Side-chain edits to a minibinder for a Saprospirales rhodanese domain

The target is a rhodanese domain-containing protein from Saprospirales, possibly one domain of a longer chain. Its site combines a short strand with nearby helices and loops.

Target sequence: MRYLFFAFAATFAIFSCQNMPESQKMTGLAGALQDSTIMRVWPKEIDSLKRLDPNIPVVDVRTELEYRTSHIFRSINCDASAPDFDRRIQQLNKQTPVIVYDMSSTVSLQAADKMKELGFVRIYELAGGIYSWARDGKTLVSGETGIDSNLILK

Starting 91-residue minibinder: SEEEAFKMIMGAEVKNKKGEKYILNVLITEDGKLKYYLKKGKEIKKIENEEKALKILKEILKDDGEITVPYADESNEEIKKLMEKIEKLLE

Predicted complex (target, then binder):
Amino acid sequence: MRYLFFAFAATFAIFSCQNMPESQKMTGLAGALQDSTIMRVWPKEIDSLKRLDPNIPVVDVRTELEYRTSHIFRSINCDASAPDFDRRIQQLNKQTPVIVYDMSSTVSLQAADKMKELGFVRIYELAGGIYSWARDGKTLVSGETGIDSNLILK
Amino acid sequence: SEEEAFKMIMGAEVKNKKGEKYILNVLITEDGKLKYYLKKGKEIKKIENEEKALKILKEILKDDGEITVPYADESNEEIKKLMEKIEKLLE
Repeated sequence: MRYLFFAFAATFAIFSCQNMPESQKMTGLAGALQDSTIMRVWPKEIDSLKRLDPNIPVVDVRTELEYRTSHIFRSINCDASAPDFDRRIQQLNKQTPVIVYDMSSTVSLQAADKMKELGFVRIYELAGGIYSWARDGKTLVSGETGIDSNLILK
Repeated sequence: SEEEAFKMIMGAEVKNKKGEKYILNVLITEDGKLKYYLKKGKEIKKIENEEKALKILKEILKDDGEITVPYADESNEEIKKLMEKIEKLLE
């Protein structure tokens, strides 16, 4: 059953589409916009995605200093405000899904739009960012004592 | 590299009169220690304690500054007290 939801998420994201992007008008669960490339997900769905694909990249698009202060365990940092964002993010495999997040979704949705333009086929954006992660009582780690970004070696 | 686990228990977004944006994040360790971080632009500064964080907030807010608190876990007594003190700064 879970795989059936992922298949429909490629064309119509029923489970996670209740937070659909505002950029297009389509028919769907909430009658809201549907984007088959970018899907908004909640923290629980992040857990499910990581269970299905333990190597799925989780990309923190905040500044390096924000990342080092606190971030999601095993995430990598790719600062969407940095001039080298396009170059760095393209070192990821564009043909497989990636998860992106920031503090509150503003920057990560913009980053997801850029990644779609760069040819990424599936981008999961954490709805509400770290604020929603925190609201769910989930853990963050520090870069002073946390994992470096070497989980994705290029 | 060693990991230390945290939870974010408060996030406040502060803007001074000139529109300069600051973010105050409060994290809690597993043993209950609070850590305060203030972001301005690309810089992040660790703030030593609640008293110093409040002094900084007061200075940012003093000339019609604005604060919003997208998240605060007020089940934590220190956060509850901090929120009350912030509300007094706005009076």

Every structure and outcome here is computed, and no affinity has been measured. Each variant is made from the best design so far, called the template, and compared with it. Edits always refer to the binder.

At the start, binder E4 and F6, in the first strand, form backbone hydrogen bonds with target S142 and L140. Binder M8 lies against target M103, I130 and Y131, while binder Y37, K39 and I44 meet the helix bearing target L65, E66 and T69.

The first variant, N25->Q with P70->K, is predicted to be tighter than the template. In the second strand, the longer glutamine rests on target M103, which asparagine only grazed. In the fifth, lysine preserves proline's contact with target Y131 and its backbone hydrogen bond to target R135. The extra reach of Q25 may help, although neither edit is isolated. Both are carried forward.

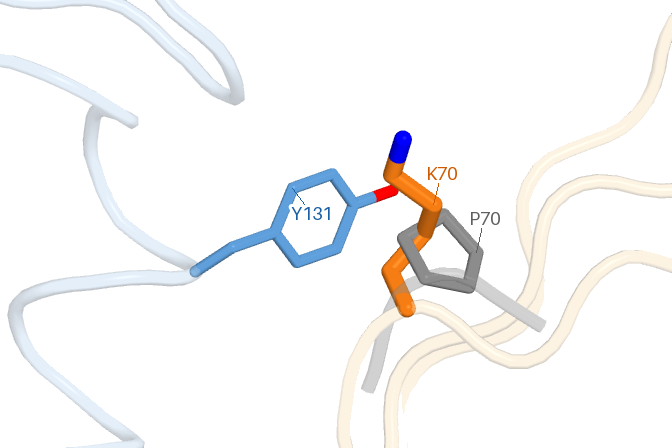
P70->K beside target Y131, with the old side chain gray, the new one orange and target residues blue. In every panel, a dashed line is a polar contact in that particular model; the discussion ignores those that don't recur across predictions.

With E13->Q and I23->M, the binder is expected to hold the target more loosely. E13, in the first strand, packed and hydrogen-bonded with target Y131, whereas glutamine, a weaker acceptor, makes no lasting contact. M23 reaches target M103 from the second strand, but binder Q25 loses that contact. Either loss could matter.

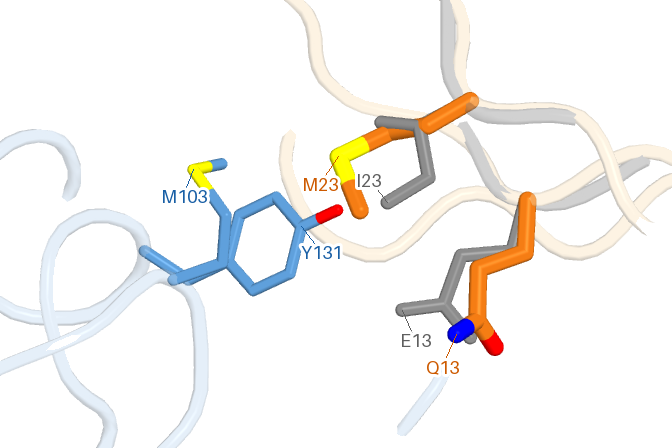
I23->M and E13->Q with target M103 and Y131, the old binder laid onto the new pose.

I23->F and Y71->D together produce far looser predicted binding, with no reliable placement on the target. I23 only brushed target Y131, while Y71, in the fifth strand, lay against target A134 and R135. Aspartate might seem a natural partner for arginine, but it gives up the ring's packing surface. The bulkier F23 could also be responsible.

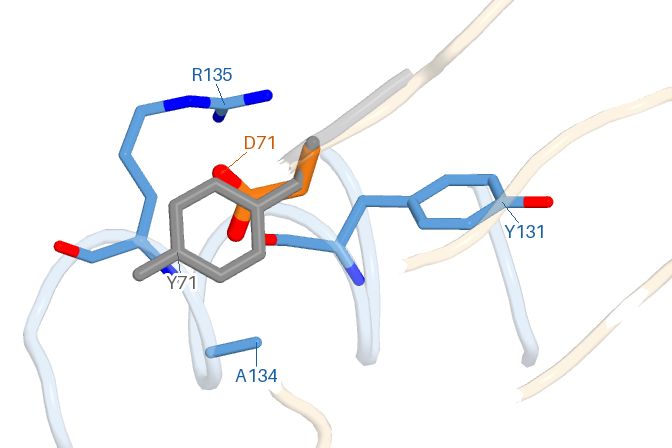
Y71->D with target Y131, A134 and R135, the variant laid onto the earlier design's pose.

Modelled binding by the E3->Y variant far surpasses that of the template. This loop glutamate made only glancing contacts in the template, whereas tyrosine settles on target F73, V141 and T145. An uncharged ring plausibly suits this largely nonpolar patch better than a carboxylate. Backbone hydrogen bonds also appear from binder L61 and V69 to the target's N-terminal segment, so the gain may not be wholly local. This variant becomes the template.

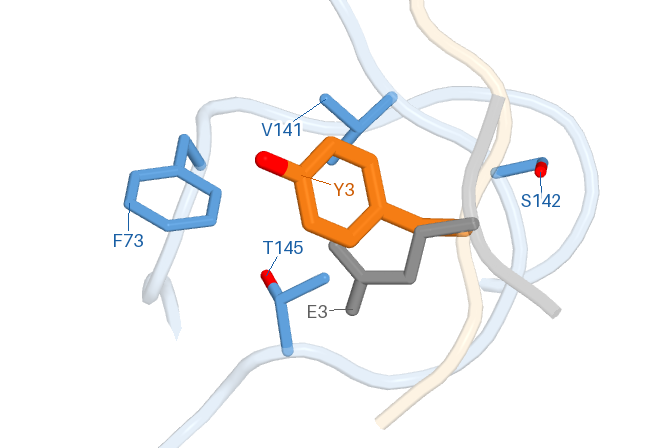
E3->Y with target F73, V141, S142 and T145, the old binder laid onto the new pose.

E4->W is probably looser than the template, according to the prediction. Tryptophan loses the backbone hydrogen bonds to target S142 and merely skims the target strand as the binder shifts. Its bulk may disturb the strand pairing.

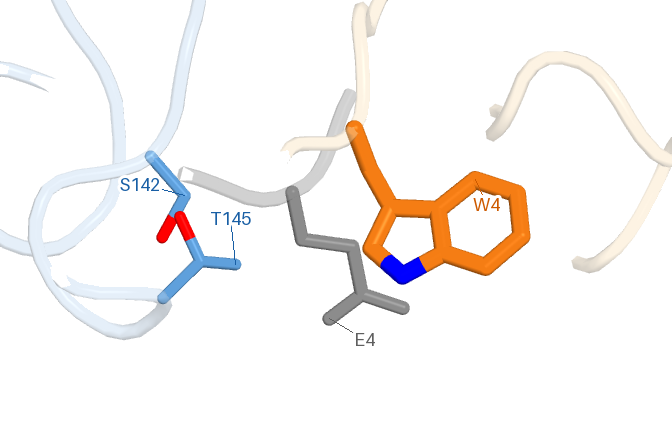
E4->W with target S142 and T145.

With E4->K, the binder is also predicted to bind more loosely. The backbone pairing with target S142 survives, but an additional hydrogen bond to that serine disappears, as does some packing on the target's N-terminal segment. Retaining the pairing thus appears insufficient, and the contacts do not explain the preference for glutamate.

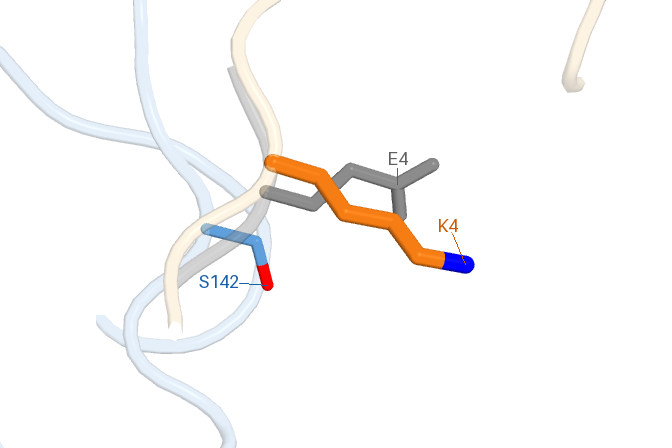
E4->K with target S142.

Compared with the template, M8->Y plus L27->S produces far looser computed binding and no dependable pose. M8 fitted among target M103, I130, Y131 and A134, where a rigid ring may be hard to accommodate. Serine also removes a nonpolar second-strand side chain near target T69 and S70, so the cause remains unresolved.

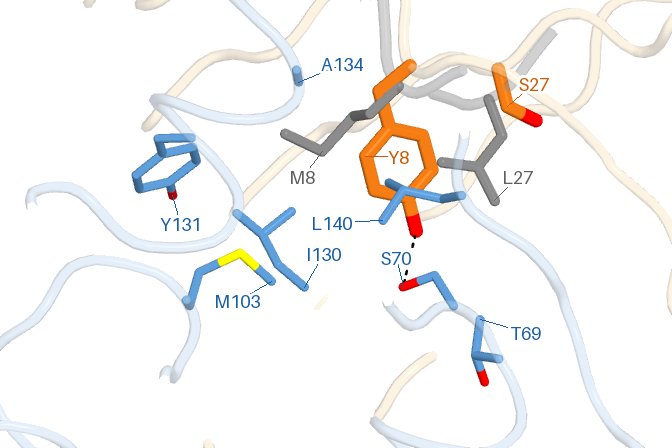
M8->Y and L27->S with target T69, S70, M103, I130, Y131, A134 and L140.

Predicted binding by the K70->F variant trails the template's by a wide margin, and no credible complex emerges. Lysine lay against target A7 and Y131. Since proline also fitted here, the difficulty is more plausibly the bulky ring than the missing charge.

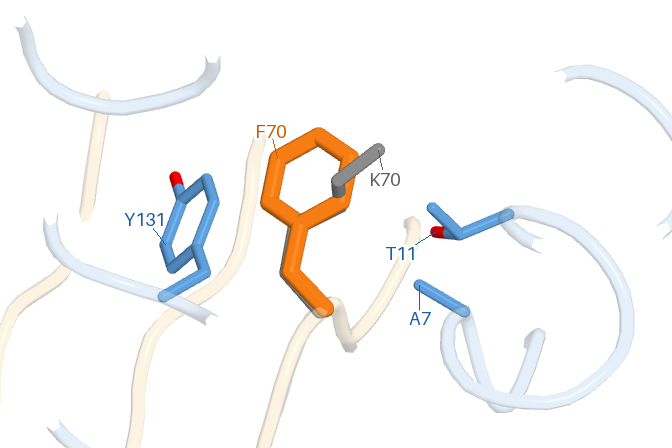
K70->F with target A7, T11 and Y131, the variant laid onto the earlier design's pose.

The combination of D64->E, G65->Y and L90->W is computed to be probably looser. Both loop positions lose touch with target R2, including a backbone hydrogen bond from G65. In the second helix, L90 covered target R2, Y3 and L4, but tryptophan retains only R2. Larger residues seem to fit this segment less well, though their effects cannot be separated.

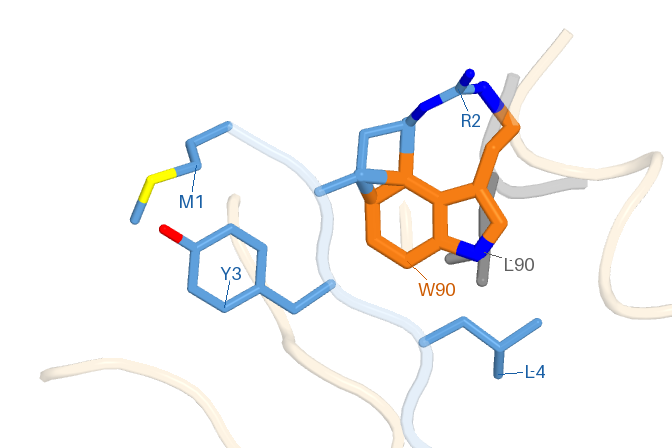
L90->W with target M1, R2, Y3 and L4.

Given S1->N and K42->S, the binder is expected to bind more loosely. These loop residues donated hydrogen bonds, S1 to the backbone of target E144 and K42 to target S81. Both bonds vanish, the latter presumably because serine lacks lysine's reach.

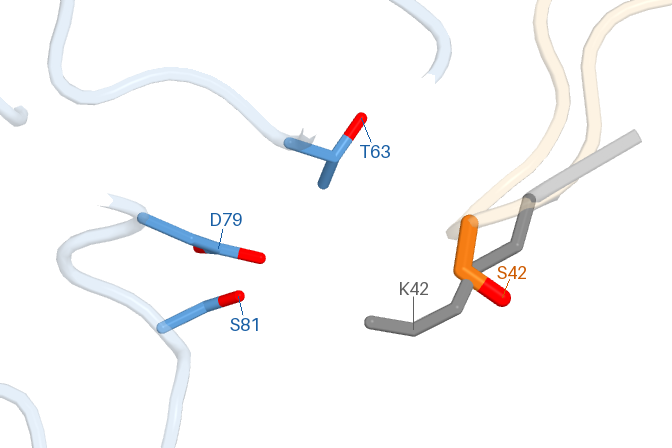
K42->S with target T63, D79 and S81.

L27->E produces far looser predicted binding than the template. Glutamate gains a hydrogen bond to target S70, which leucine only brushed, but the binder moves and its Q25 leaves target M103. The new bond may not repay the cost of placing a charge within the interface.

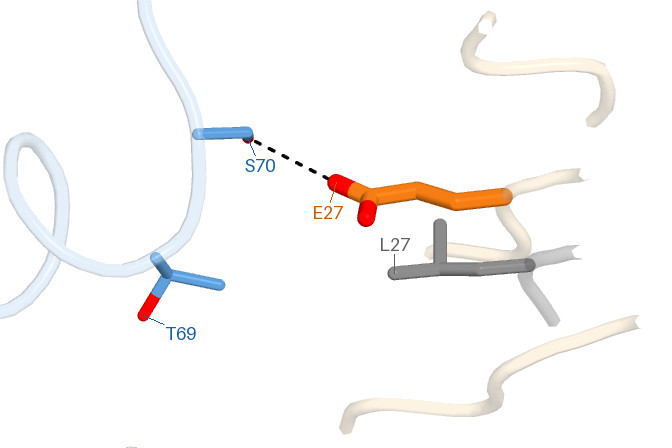
L27->E with target T69 and S70.

Modelled binding by the variant carrying F6->I, M8->L and E87->I resembles that of the template. I6 keeps the backbone bond to target L140 and the packing along that strand, and L8 touches the same residues as methionine. In the second helix, I87 loses contact with target L4. The first strand appears to tolerate these nonpolar substitutes, but the template is unchanged.

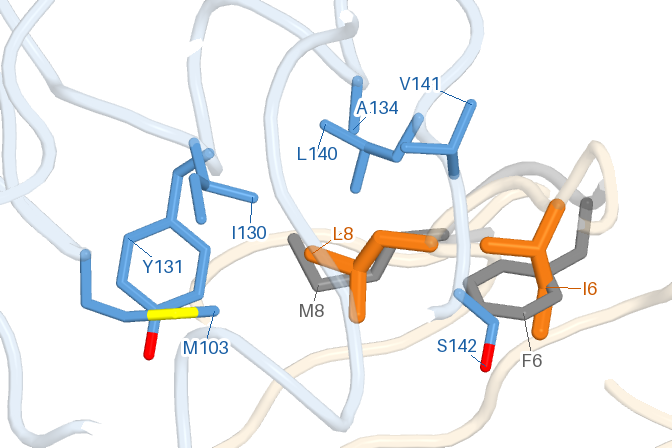
F6->I and M8->L with target M103, I130, Y131, A134, L140, V141 and S142.

Y71->I is predicted to be probably looser than the template. Isoleucine still meets target R135 but exchanges target A134 for Y131 as the binder shifts. A flat ring seems to cover this helix better than a short, branched side chain.

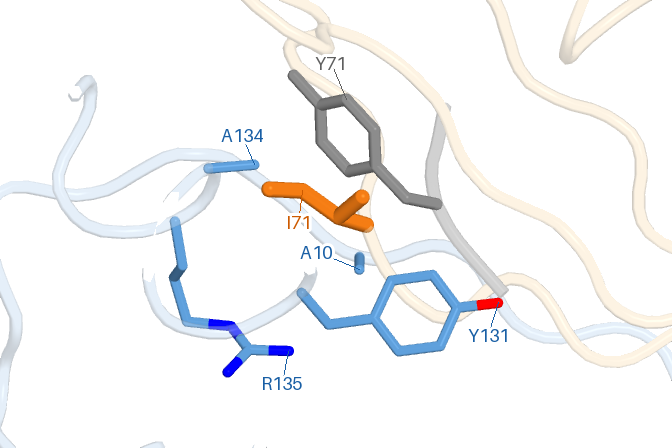
Y71->I with target A10, Y131, A134 and R135.

With M8->V and E43->G, the binder is expected to bind far more loosely and finds no convincing pose. Valine may be too short to fill the space beside target I130 and Y131 that methionine and leucine reach. E43 hardly met target L65, but glycine could destabilize the binder's fourth strand.

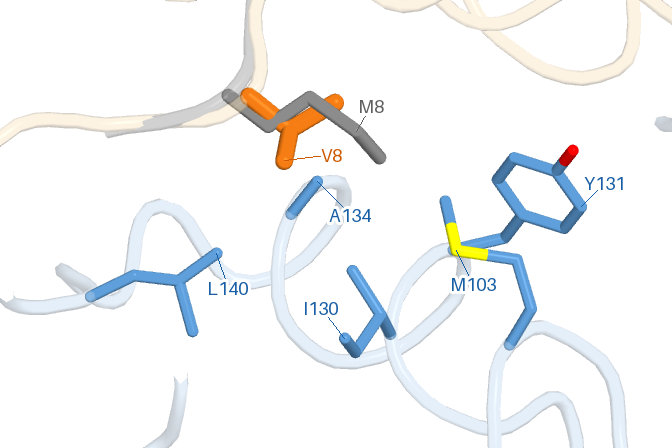
M8->V with target M103, I130, Y131, A134 and L140.

E4->V with Y37->N produces looser computed binding than the template. Like lysine, valine preserves the pairing with target S142 but loses the additional hydrogen bond. In the third strand, asparagine gives up most of tyrosine's packing on target T69. Both changes may contribute.

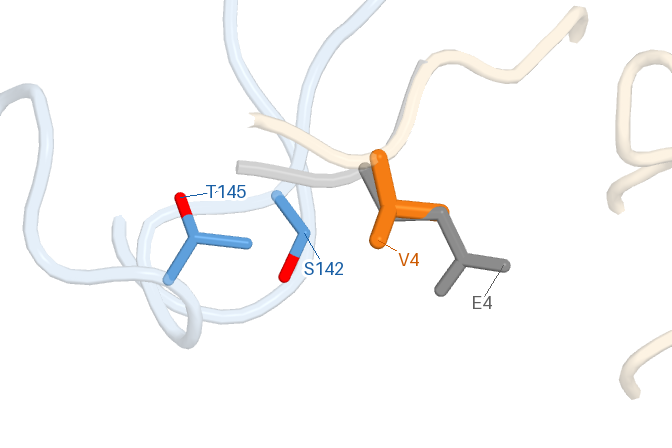
E4->V with target S142 and T145.

Predicted binding by the variant with M8->L and K70->Q trails that of the template. Leucine now touches only target Y131 and A134, and binder E13 loses its hold on Y131. Q70 still rests on that tyrosine and has a backbone bond to target R135, but leaves target A7. Tolerance of leucine may therefore depend on the accompanying edits.

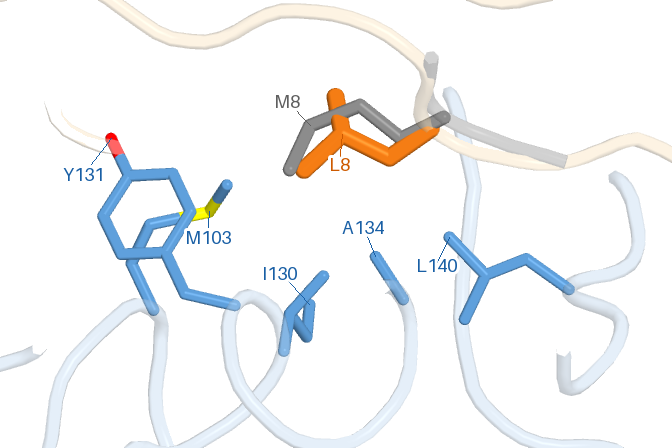
M8->L with target M103, I130, Y131, A134 and L140.

The variant combining Y3->L, F6->L and I44->V is modelled as probably tighter than the template. L3 keeps target F73 and V141 but releases T145. L6 preserves the backbone bond to target L140, while its packing narrows to target S142. In the fourth strand, V44 stays on target L65 and exchanges T69 for E66. Smaller nonpolar side chains may seat the binder more comfortably, but the contacts do not establish why. All three edits enter the template.

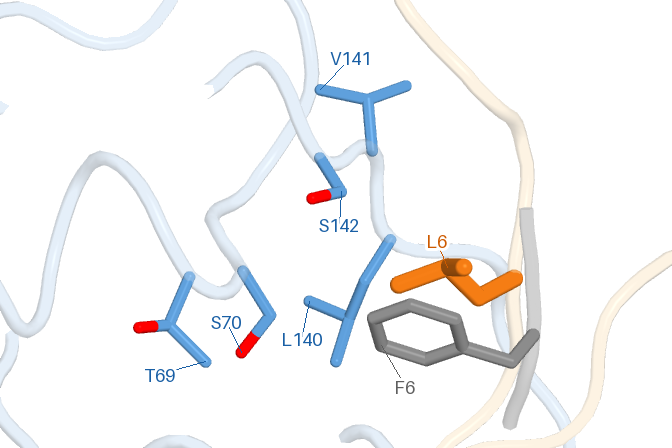
F6->L with target T69, S70, L140, V141 and S142.

With A5->V, I9->K and K39->F, the binder is predicted to bind more loosely. In the first strand, V5 gains packing on target T139, while position 9 still has no stable contact. In the third, F39 covers target E66 and T69 but removes a positive charge beside that glutamate. Hydrogen bonds from binder E13 to target Y131 and from binder Q25 to target S70 also disappear, perhaps outweighing the added packing.

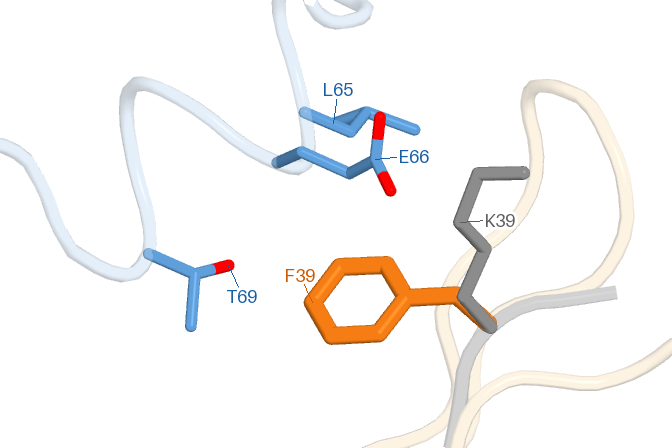
K39->F with target L65, E66 and T69.

The best design overall carries E3->L, F6->L, N25->Q, I44->V and P70->K relative to the start. Its interface is modelled with confidence, and its predicted binding is far better than the starting design's.

Final sequence: SELEALKMIMGAEVKNKKGEKYILQVLITEDGKLKYYLKKGKEVKKIENEEKALKILKEILKDDGEITVKYADESNEEIKKLMEKIEKLLE

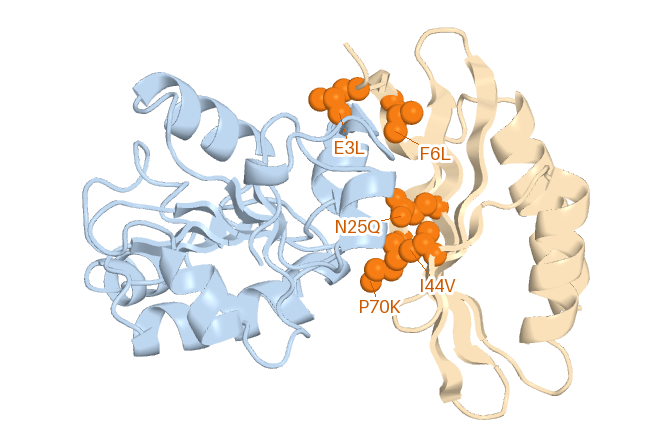
The final complex, with the target pale blue, the binder pale orange and side chains that differ from the start as orange spheres.

For this target, the predictions favor a binder strand paired with target L140 and S142 through positions 6 and 4, with a nonpolar residue at 6 and glutamate at 4. Binder position 3 is best served by leucine or tyrosine against target F73 and V141. Around the helix bearing target Y131, the preferred binder residues are a flexible methionine at 8, a hydrogen-bonding glutamate at 13, lysine at 70 and tyrosine at 71. On the other flank, binder Q25 and L27 meet target M103 and S70, while binder Y37, K39 and V44 cover target T69, E66 and L65.

The clearest predicted liabilities in the binder are glutamate at 27 and phenylalanine at 70, followed by tryptophan or lysine at 4 and isoleucine at 71. Tyrosine or valine at 8 also looks risky, although each appears only alongside another edit. Overall, the predictions favor side chains that fit without displacing the binder over those that simply add bulk or a new hydrogen bond.